# Swaps in an antibody Fv against an archaeal DUF4258 domain-containing protein

Target (residues unprefixed): MEIIYDSHASGRLAERADQLGISIDDALGRVKETLLLGNVSKSKRSRRNLVYCKYFHDNTSFFVVCKRRGRRILIKTVIIKEGRE

Starting Fv (heavy chain H:, light chain L:, each numbered sequentially): VH: DVQLQESGPSLVKPSQTLSLTCSVTGDSVSSDPWSWIRKFPGNRLEYMGFVNPNGRKNYNPSLKSRISITRDTSKNQYYLDLNSVTTEDTATYYCANLDYYYWGQGTLVTVSA VL: DIVLTQSPATLSVTPGNSVSLSCRASQSVWNLLHWYQQKSHESPRLLIKYASVRLSGIPSRFSGSGSGTDFTLSINSVETEDFGMYFCQQLGLDGFTFGGGTKLEIK

Predicted complex (target, then binder):
Amino acid sequence: MEIIYDSHASGRLAERADQLGISIDDALGRVKETLLLGNVSKSKRSRRNLVYCKYFHDNTSFFVVCKRRGRRILIKTVIIKEGRE
Amino acid sequence: DVQLQESGPSLVKPSQTLSLTCSVTGDSVSSDPWSWIRKFPGNRLEYMGFVNPNGRKNYNPSLKSRISITRDTSKNQYYLDLNSVTTEDTATYYCANLDYYYWGQGTLVTVSA
Amino acid sequence: DIVLTQSPATLSVTPGNSVSLSCRASQSVWNLLHWYQQKSHESPRLLIKYASVRLSGIPSRFSGSGSGTDFTLSINSVETEDFGMYFCQQLGLDGFTFGGGTKLEIK
Repeated sequence: MEIIYDSHASGRLAERADQLGISIDDALGRVKETLLLGNVSKSKRSRRNLVYCKYFHDNTSFFVVCKRRGRRILIKTVIIKEGRE
Repeated sequence: DVQLQESGPSLVKPSQTLSLTCSVTGDSVSSDPWSWIRKFPGNRLEYMGFVNPNGRKNYNPSLKSRISITRDTSKNQYYLDLNSVTTEDTATYYCANLDYYYWGQGTLVTVSA
Repeated sequence: DIVLTQSPATLSVTPGNSVSLSCRASQSVWNLLHWYQQKSHESPRLLIKYASVRLSGIPSRFSGSGSGTDFTLSINSVETEDFGMYFCQQLGLDGFTFGGGTKLEIK
């Protein structure tokens, strides 16, 4: 499985993680963990995208919006929210 | 504060089912994935399985069809059932959340005739 | 299944000296490798997540490095409270695998 970020997605992830006190290395690990262990659903905004969601111990939730192409996962955006869901 | 506490018998006979309860406080058993881990004599740790909020389960393949992890949201508890135990199942059993930030204190279960 | 091999099995050290503990995975786990400490009669304690991210409250003398298959936990200037078992753990689709552990003991 190969993970590829869309052109601006990693930069936006770094900015959002920093706002919440989450280092980029931590955030990147959580994205991978969310893709492996998170609950998956179809995106309501784009039927071609999947959304993986996982809650973490520091009361944050990661939503990883992506497309799956064979063994590759293209990350379109990562949304980080305080609290569940 | 999230707290986990294991409960159940400390002695189980071979061929019986080992049944343990994890009581969760400070979080909902239906809102997070919750897991079971065991530590054998000799300090080896083994992941056993977890249950997701949507009911999806993941089990260690070495435990195959012997294991069942279930939950009761009204009691805020989740459970381990391990069938057909042998003396090799003697271990300290821990409940933990999937991220392993929260662990119970562990309960020793001895399998002996 | 992914196998994690920890070495050495036992490491004797005089307090104040520095040590490195090794964890090797049988196939790449990217950086999804965590380190735990377990002292006698205690539950395991997560120290390092994602190979290198130290948890809040963990002393700065602990650090982790590595990616792929080779990982190291370093303890700079070991203190008496550091003695105990250390486990690595990987996160994967087939479940979670723990290494066999390294016992850190006083020399």

All structures and binding outcomes here were computed rather than measured.

## Trial 1: H:S31→R, L:W30→D, L:L93→V

Together, H:S31→R, L:W30→D and L:L93→V strengthened predicted binding, and all were carried forward. In CDR-L1, L:W30 had lain against M1, I3 and K32, whereas the aspartate formed a salt bridge with K32. H:R31 kept the serine's backbone hydrogen bond to R84 despite their like charges, and L:V93 still touched L36. The charge pair was a plausible source of the gain, though it was not isolated.

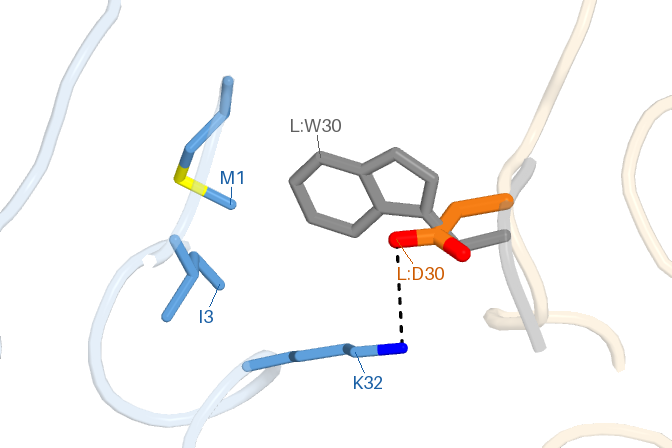
L:W30→D near M1, I3 and K32, with the old side chain gray, the new one orange and target residues blue. Here and below, any dashes link polar atoms that lie close in one sampled model; a bond that most other predictions lack is treated as absent in the text.

## Trial 2: L:Y50→L, L:G92→M

In our computational screen, L:Y50→L with L:G92→M was predicted to weaken binding greatly. In CDR-L2, L:Y50 had covered D26, G29 and R30 on a target helix and hydrogen-bonded to E33. Leucine, with neither ring nor hydroxyl, reached only G29. L:M92 found no lasting contact, and the L:D30 bridge to K32 was lost.

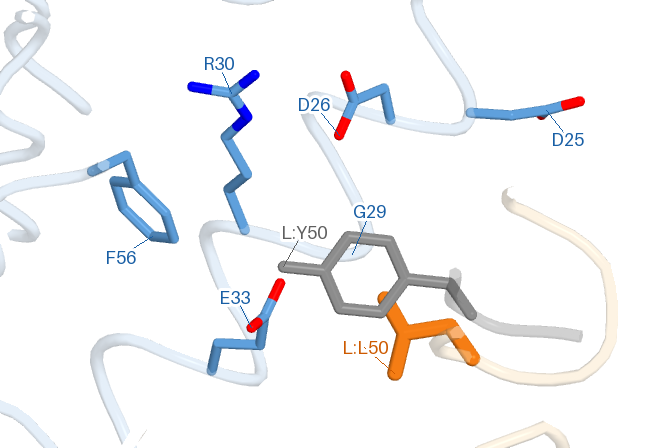
L:Y50→L beside D26, G29, R30 and E33.

## Trial 3: H:D32→F, H:Y100→K, L:Y50→F

In this model, H:D32→F, H:Y100→K and L:Y50→F appeared to leave the binder much worse at binding. L:F50 kept a ring against the helix but could not hydrogen-bond to E33. H:F32, in CDR-H1, exchanged a salt bridge with R84 for packing on Y55, F56 and H57. Neither residue at H:100 touched the target steadily, and H:D99 lost its bridge to K54. The new packing apparently could not replace the polar contacts.

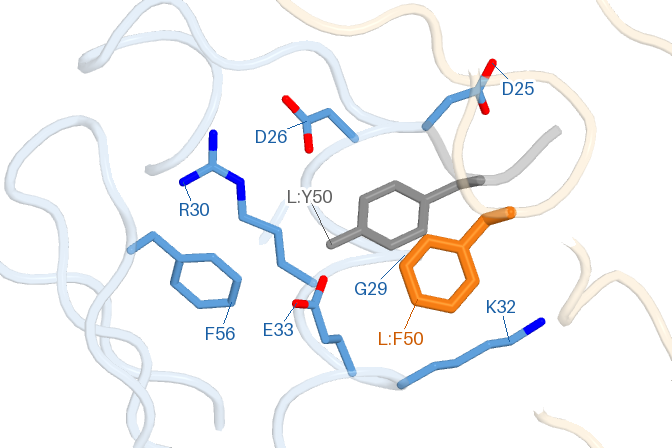
L:Y50→F beside G29, K32 and E33.

## Trial 4: H:R31→E, H:Y101→F, L:Y50→V

In terms of predicted binding, H:R31→E, H:Y101→F and L:Y50→V were a large step backward from the best design so far. The original residues had touched R84, H57 and the helix, respectively. The variant could not be placed reliably, so no new contacts were available to explain the loss.

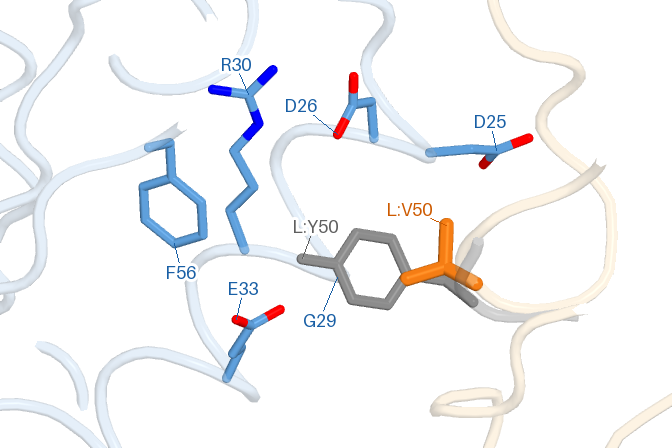
L:Y50→V laid onto the earlier design's pose, near D26, G29, R30 and E33.

## Trial 5: H:Y100→L, L:N31→G, L:Y50→Q

The swaps H:Y100→L, L:N31→G and L:Y50→Q sharply weakened predicted binding. L:Q50 bonded to the D26 backbone and touched G29, but missed R30 and E33, suggesting that polarity alone could not replace tyrosine. L:G31 gave up the asparagine's hydrogen bond to K32, and the neighboring L:D30 bridge also went. H:100 still had no stable contact.

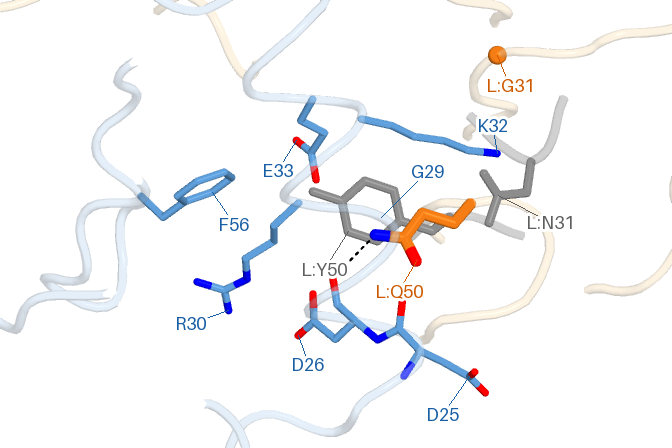
L:Y50→Q and L:N31→G near D26, G29, K32 and E33.

## Trial 6: H:D32→F, L:N31→D, L:G92→I

Our screen predicted that H:D32→F, L:N31→D and L:G92→I would weaken binding. L:D31 turned a hydrogen bond with K32 into a salt bridge, but H:F32 surrendered the bridge to R84 and met only Y55. L:I92 merely grazed L36, as glycine had, while nearby L:L91 and L:V93 lost packing on the helix. Those losses may have outweighed the added charge pair.

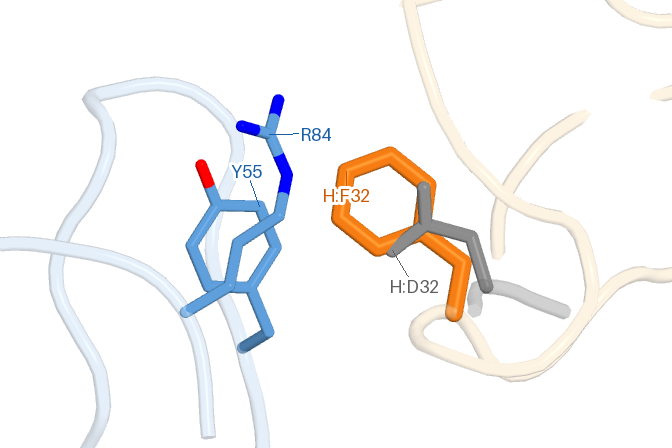
H:D32→F near Y55 and R84.

## Trial 7: H:R31→N, L:Y50→D, L:F96→P

With H:R31→N, L:Y50→D and L:F96→P, the modelled binder appeared far worse at binding. No trustworthy pose emerged, so explanations remained guesses. Aspartate at L:50 would have put negative charge near D26 and E33, and proline removed the ring that had rested on L37.

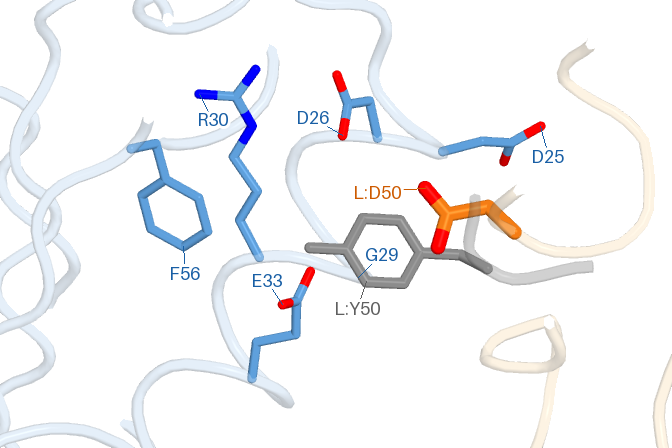
L:Y50→D near D26, G29, R30 and E33.

## Trial 8: H:P33→V, L:L32→G, L:L91→F

For predicted binding, H:P33→V, L:L32→G and L:L91→F were an improvement over the best design so far, and all were kept. In CDR-L3, L:L91 had touched E33; phenylalanine spread across K32, E33 and L36 and made a backbone hydrogen bond to K32. L:G32 largely gave up the leucine's contact with K32, perhaps making room for that ring. H:V33 reached L37, which proline had not done steadily. H:F50 also gained L36, and H:N52 bonded to the L37 backbone. Fuller coverage of the helix probably helped.

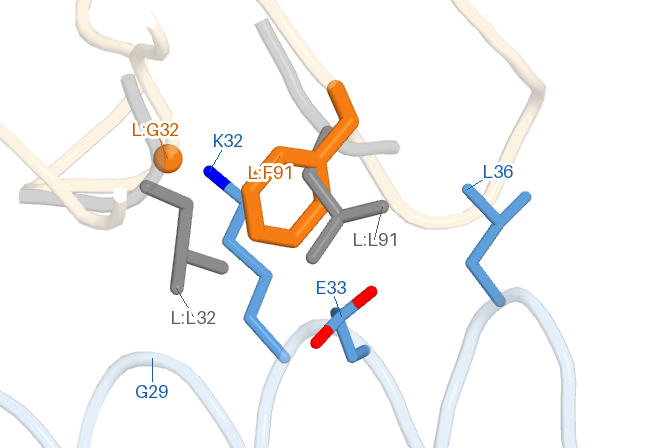
L:L91→F and L:L32→G near K32, E33 and L36, with the old binder laid onto the new pose.

## Trial 9: H:D32→E, H:Y101→S, L:G92→E

Combining H:D32→E, H:Y101→S and L:G92→E greatly weakened computed binding. The glutamates formed salt bridges, H:E32 with R84 and L:E92 with K32. However, the hydrogen bonds from H:D32 to H57 and from H:Y101 to E33 disappeared, as did packing by H:F50 on L36 and H:L98 on L37. New charge pairs seemed a poor trade for that fit.

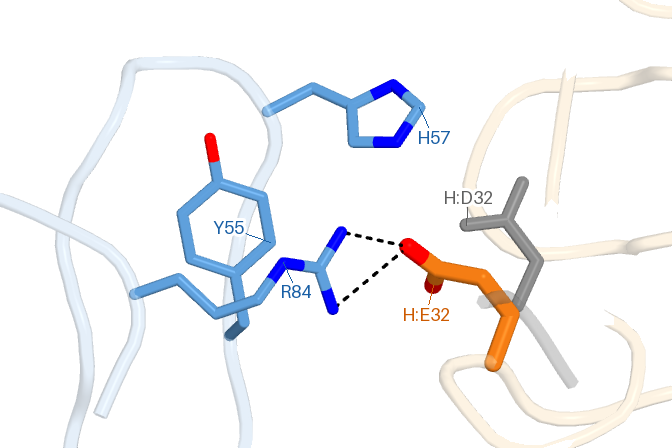
H:D32→E near H57 and R84.

## Trial 10: H:D27→N, L:D94→E

In our screen, H:D27→N with L:D94→E was predicted to leave binding essentially unchanged, and neither was kept. H:27 went from no steady contact to brushing H57. L:D94 had skimmed M1 and L36, while the longer glutamate reached R68. That salt bridge may have been worth little because exposed charges are already well satisfied by water.

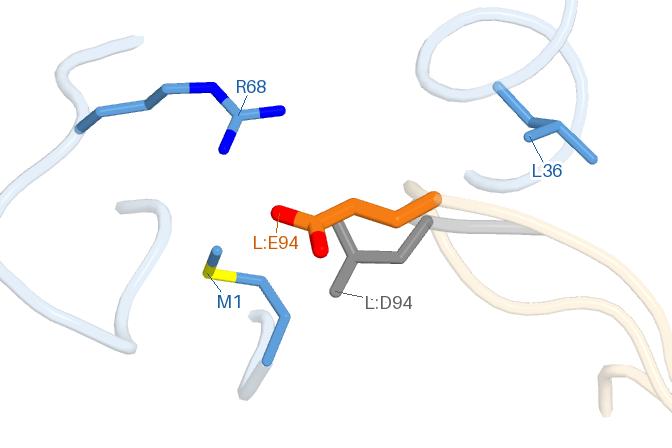
L:D94→E near M1, L36 and R68.

## Trial 11: H:N58→Y, L:D30→W

In this model, H:N58→Y and L:D30→W appeared to leave the binder worse at binding. H:Y58 lost only a faint contact with L36. The restored L:W30 lay against K32 instead of pairing with its charge. This mirrored trial 1 and supported aspartate here, although the heavy-chain swap could have contributed.

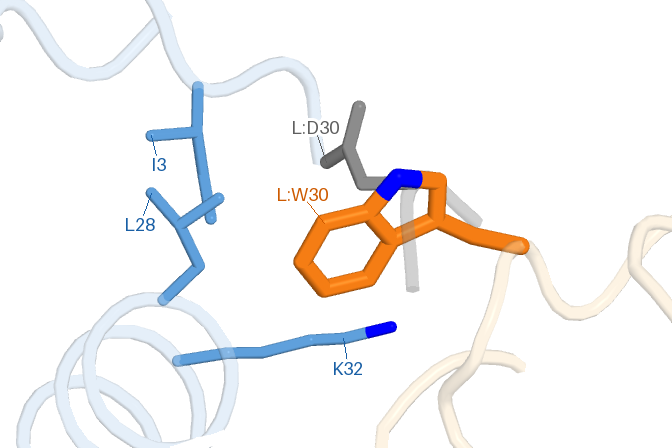
L:D30→W near I3, L28 and K32.

## Trial 12: H:D99→Q, L:Y50→F, L:G92→A

In predicted binding, H:D99→Q, L:Y50→F and L:G92→A fell far behind the best design so far. In CDR-H3, neutral H:Q99 bonded to E33 but gave up the aspartate's bridge to K54 and contact with H57. L:F50 again lacked the hydrogen bond to E33 and slipped off D26 and R30. L:A92, like glycine, only brushed the helix. Either polar loss could have mattered.

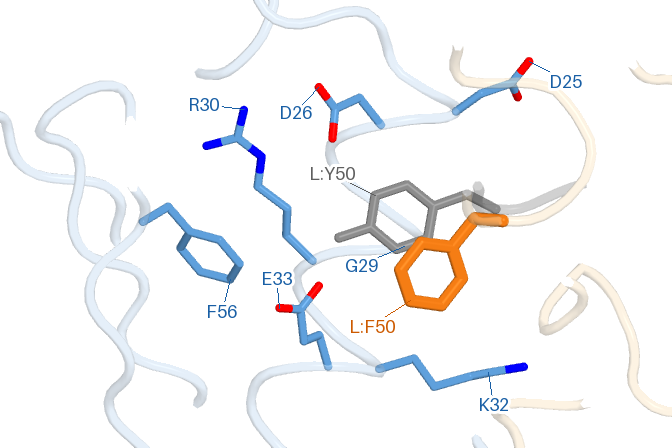
L:Y50→F beside D26, G29, R30, K32 and E33.

## Trial 13: H:F50→Y, H:N52→R, H:L98→P

The swaps H:F50→Y, H:N52→R and H:L98→P weakened predicted binding. In CDR-H2, H:N52 had bonded to the backbone of L37 and G38, where the helix ends. Arginine bonded to the L36 backbone instead, and H:R56 lost its own backbone bonds there. H:Y50 kept L37 but lost L36, and H:P98 let go of L37. The hold on the helix end had apparently loosened.

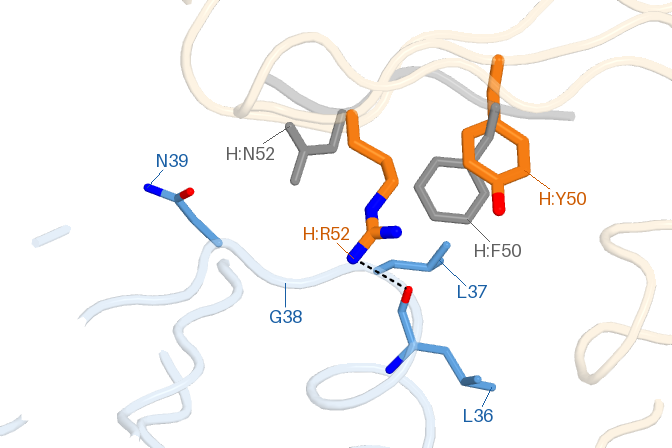
H:N52→R and H:F50→Y near L36, L37, G38 and N39.

## Trial 14: H:N52→S, L:D94→Y

Our screen predicted much weaker binding for H:N52→S with L:D94→Y. Serine, probably too short for the asparagine's backbone bonds, only grazed N39. H:V33 and H:F50 also lost packing on L37 and L36, respectively. L:Y94 made no lasting contact, but the aspartate had contributed little, making H:52 the likelier cause.

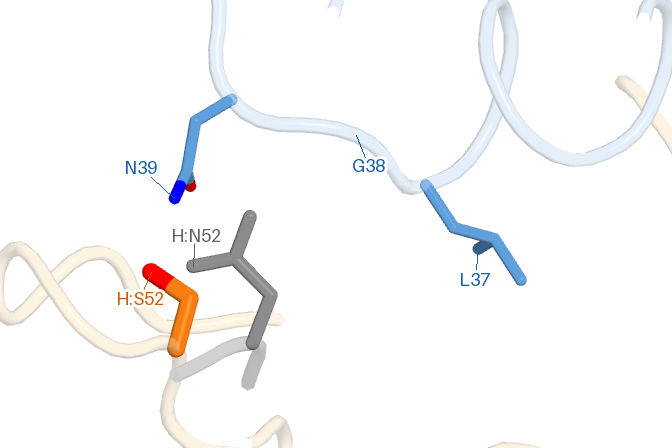
H:N52→S near L37, G38 and N39.

## Trial 15: L:D94→E, L:G95→H

In the model, L:D94→E and L:G95→H appeared to leave the binder no better or worse at binding, and were not kept. This time L:E94 only skimmed L36, with no bridge to R68, and L:H95 lost glycine's faint touch on L36. Some contacts elsewhere faded without evident cost. This part of CDR-L3 seemed peripheral.

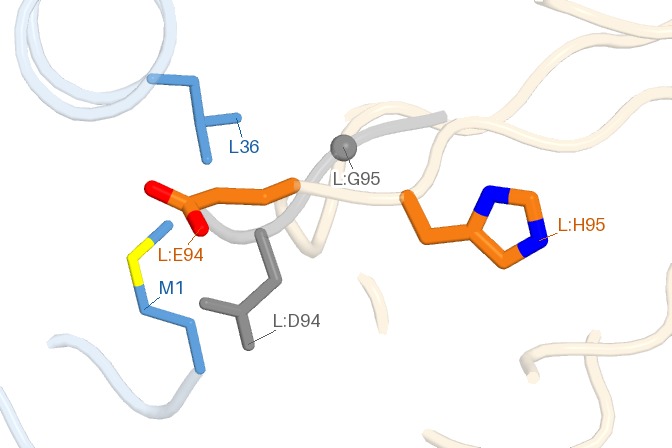
L:D94→E and L:G95→H near M1 and L36.

## Trial 16: H:R31→E, H:N54→S, L:V29→I

In terms of predicted binding, H:R31→E, H:N54→S and L:V29→I were a step backward. H:E31 replaced a backbone hydrogen bond to R84 with a salt bridge, and H:S54 added a hydrogen bond to N39. L:I29 retained valine's backbone bond to K32, but adjacent L:D30 lost its bridge to that lysine. This loss might explain why attractive local changes did not pay.

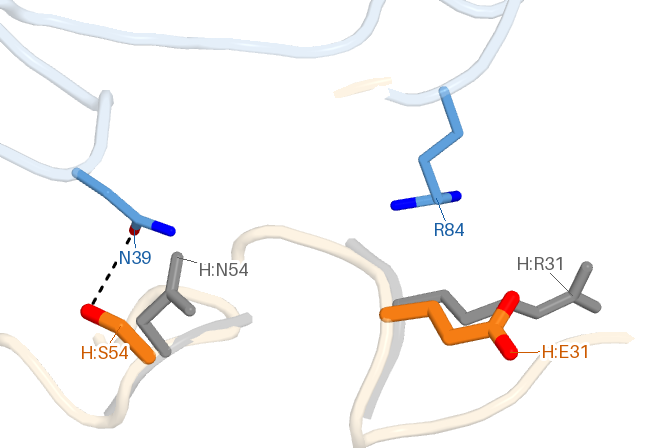
H:R31→E and H:N54→S near R84 and N39.

## Trial 17: H:N52→F, L:F91→W

Pairing H:N52→F with L:F91→W greatly weakened predicted binding. H:F52 leaned on L37, but its ring could not supply the asparagine's hydrogen bonds. L:W91 touched E33 and L37 while losing K32 and L36. The pose shifted, and H:V33 and H:F50 lost leucine contacts, suggesting that the larger rings did not fit the earlier arrangement.

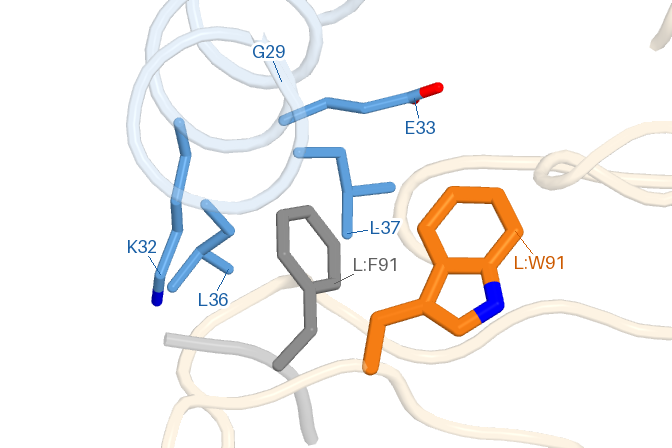
L:F91→W beside K32, E33, L36 and L37.

## Trial 18: H:P53→T, L:F96→I

In our computational screen, H:P53→T with L:F96→I was predicted to strengthen binding, and both were kept. H:P53 had made no steady contact, whereas threonine hydrogen-bonded to N39, on the strand after the helix. L:I96 preserved phenylalanine's packing on L36 with less bulk. The added bond was a plausible explanation, but neither swap was tried alone.

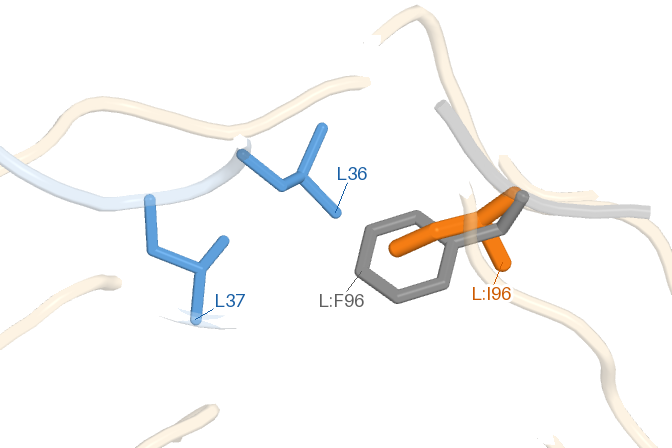
L:F96→I beside L36 and L37.

## What the predictions favored

The best design overall came from trial 18 and was predicted to bind far better than the start, with a confidently modelled interface. It carried H:S31→R, H:P33→V, H:P53→T, L:W30→D, L:L32→G, L:L91→F, L:L93→V and L:F96→I.

Final Fv: VH: DVQLQESGPSLVKPSQTLSLTCSVTGDSVSRDVWSWIRKFPGNRLEYMGFVNTNGRKNYNPSLKSRISITRDTSKNQYYLDLNSVTTEDTATYYCANLDYYYWGQGTLVTVSA VL: DIVLTQSPATLSVTPGNSVSLSCRASQSVDNGLHWYQQKSHESPRLLIKYASVRLSGIPSRFSGSGSGTDFTLSINSVETEDFGMYFCQQFGVDGITFGGGTKLEIK

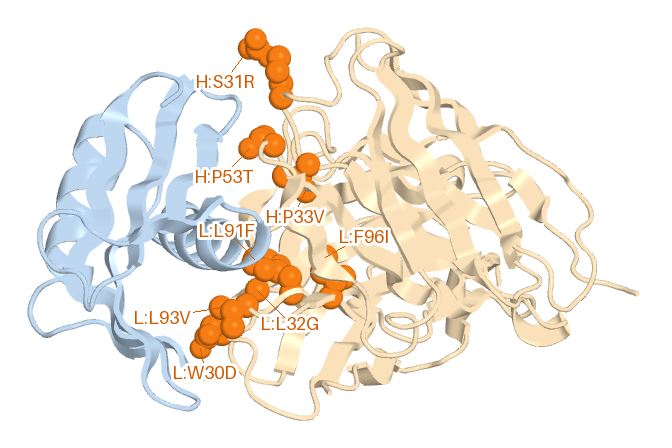
The final complex, with the target pale blue, the binder pale orange and side chains that differ from the start as orange spheres.

Because swaps always came in groups, each preference was an inference. The predictions favored close coverage of the helix from D25 to L37. Tyrosine at L:50 supplied both a ring over G29 and a hydroxyl for E33, and every design replacing it fared far worse. K32 suited an acid at L:30 and phenylalanine at L:91. L36 and L37 suited hydrophobic partners: H:V33, H:F50, H:L98, L:F91 and L:I96.

Beyond the helix, the predictions favored well-placed polar groups: H:N52 and H:R56 for the backbone around G38, H:T53 for N39, H:D99 for K54, and H:D32 and H:Y100 for H57.

They disfavored designs that replaced L:Y50, H:N52 or H:D32, enlarged L:G92, or put tryptophan at L:30 or L:91. Extra salt bridges to R68 or R84 brought no predicted gain, and new charge pairs were best avoided when they came at the cost of packing and hydrogen bonds along the helix.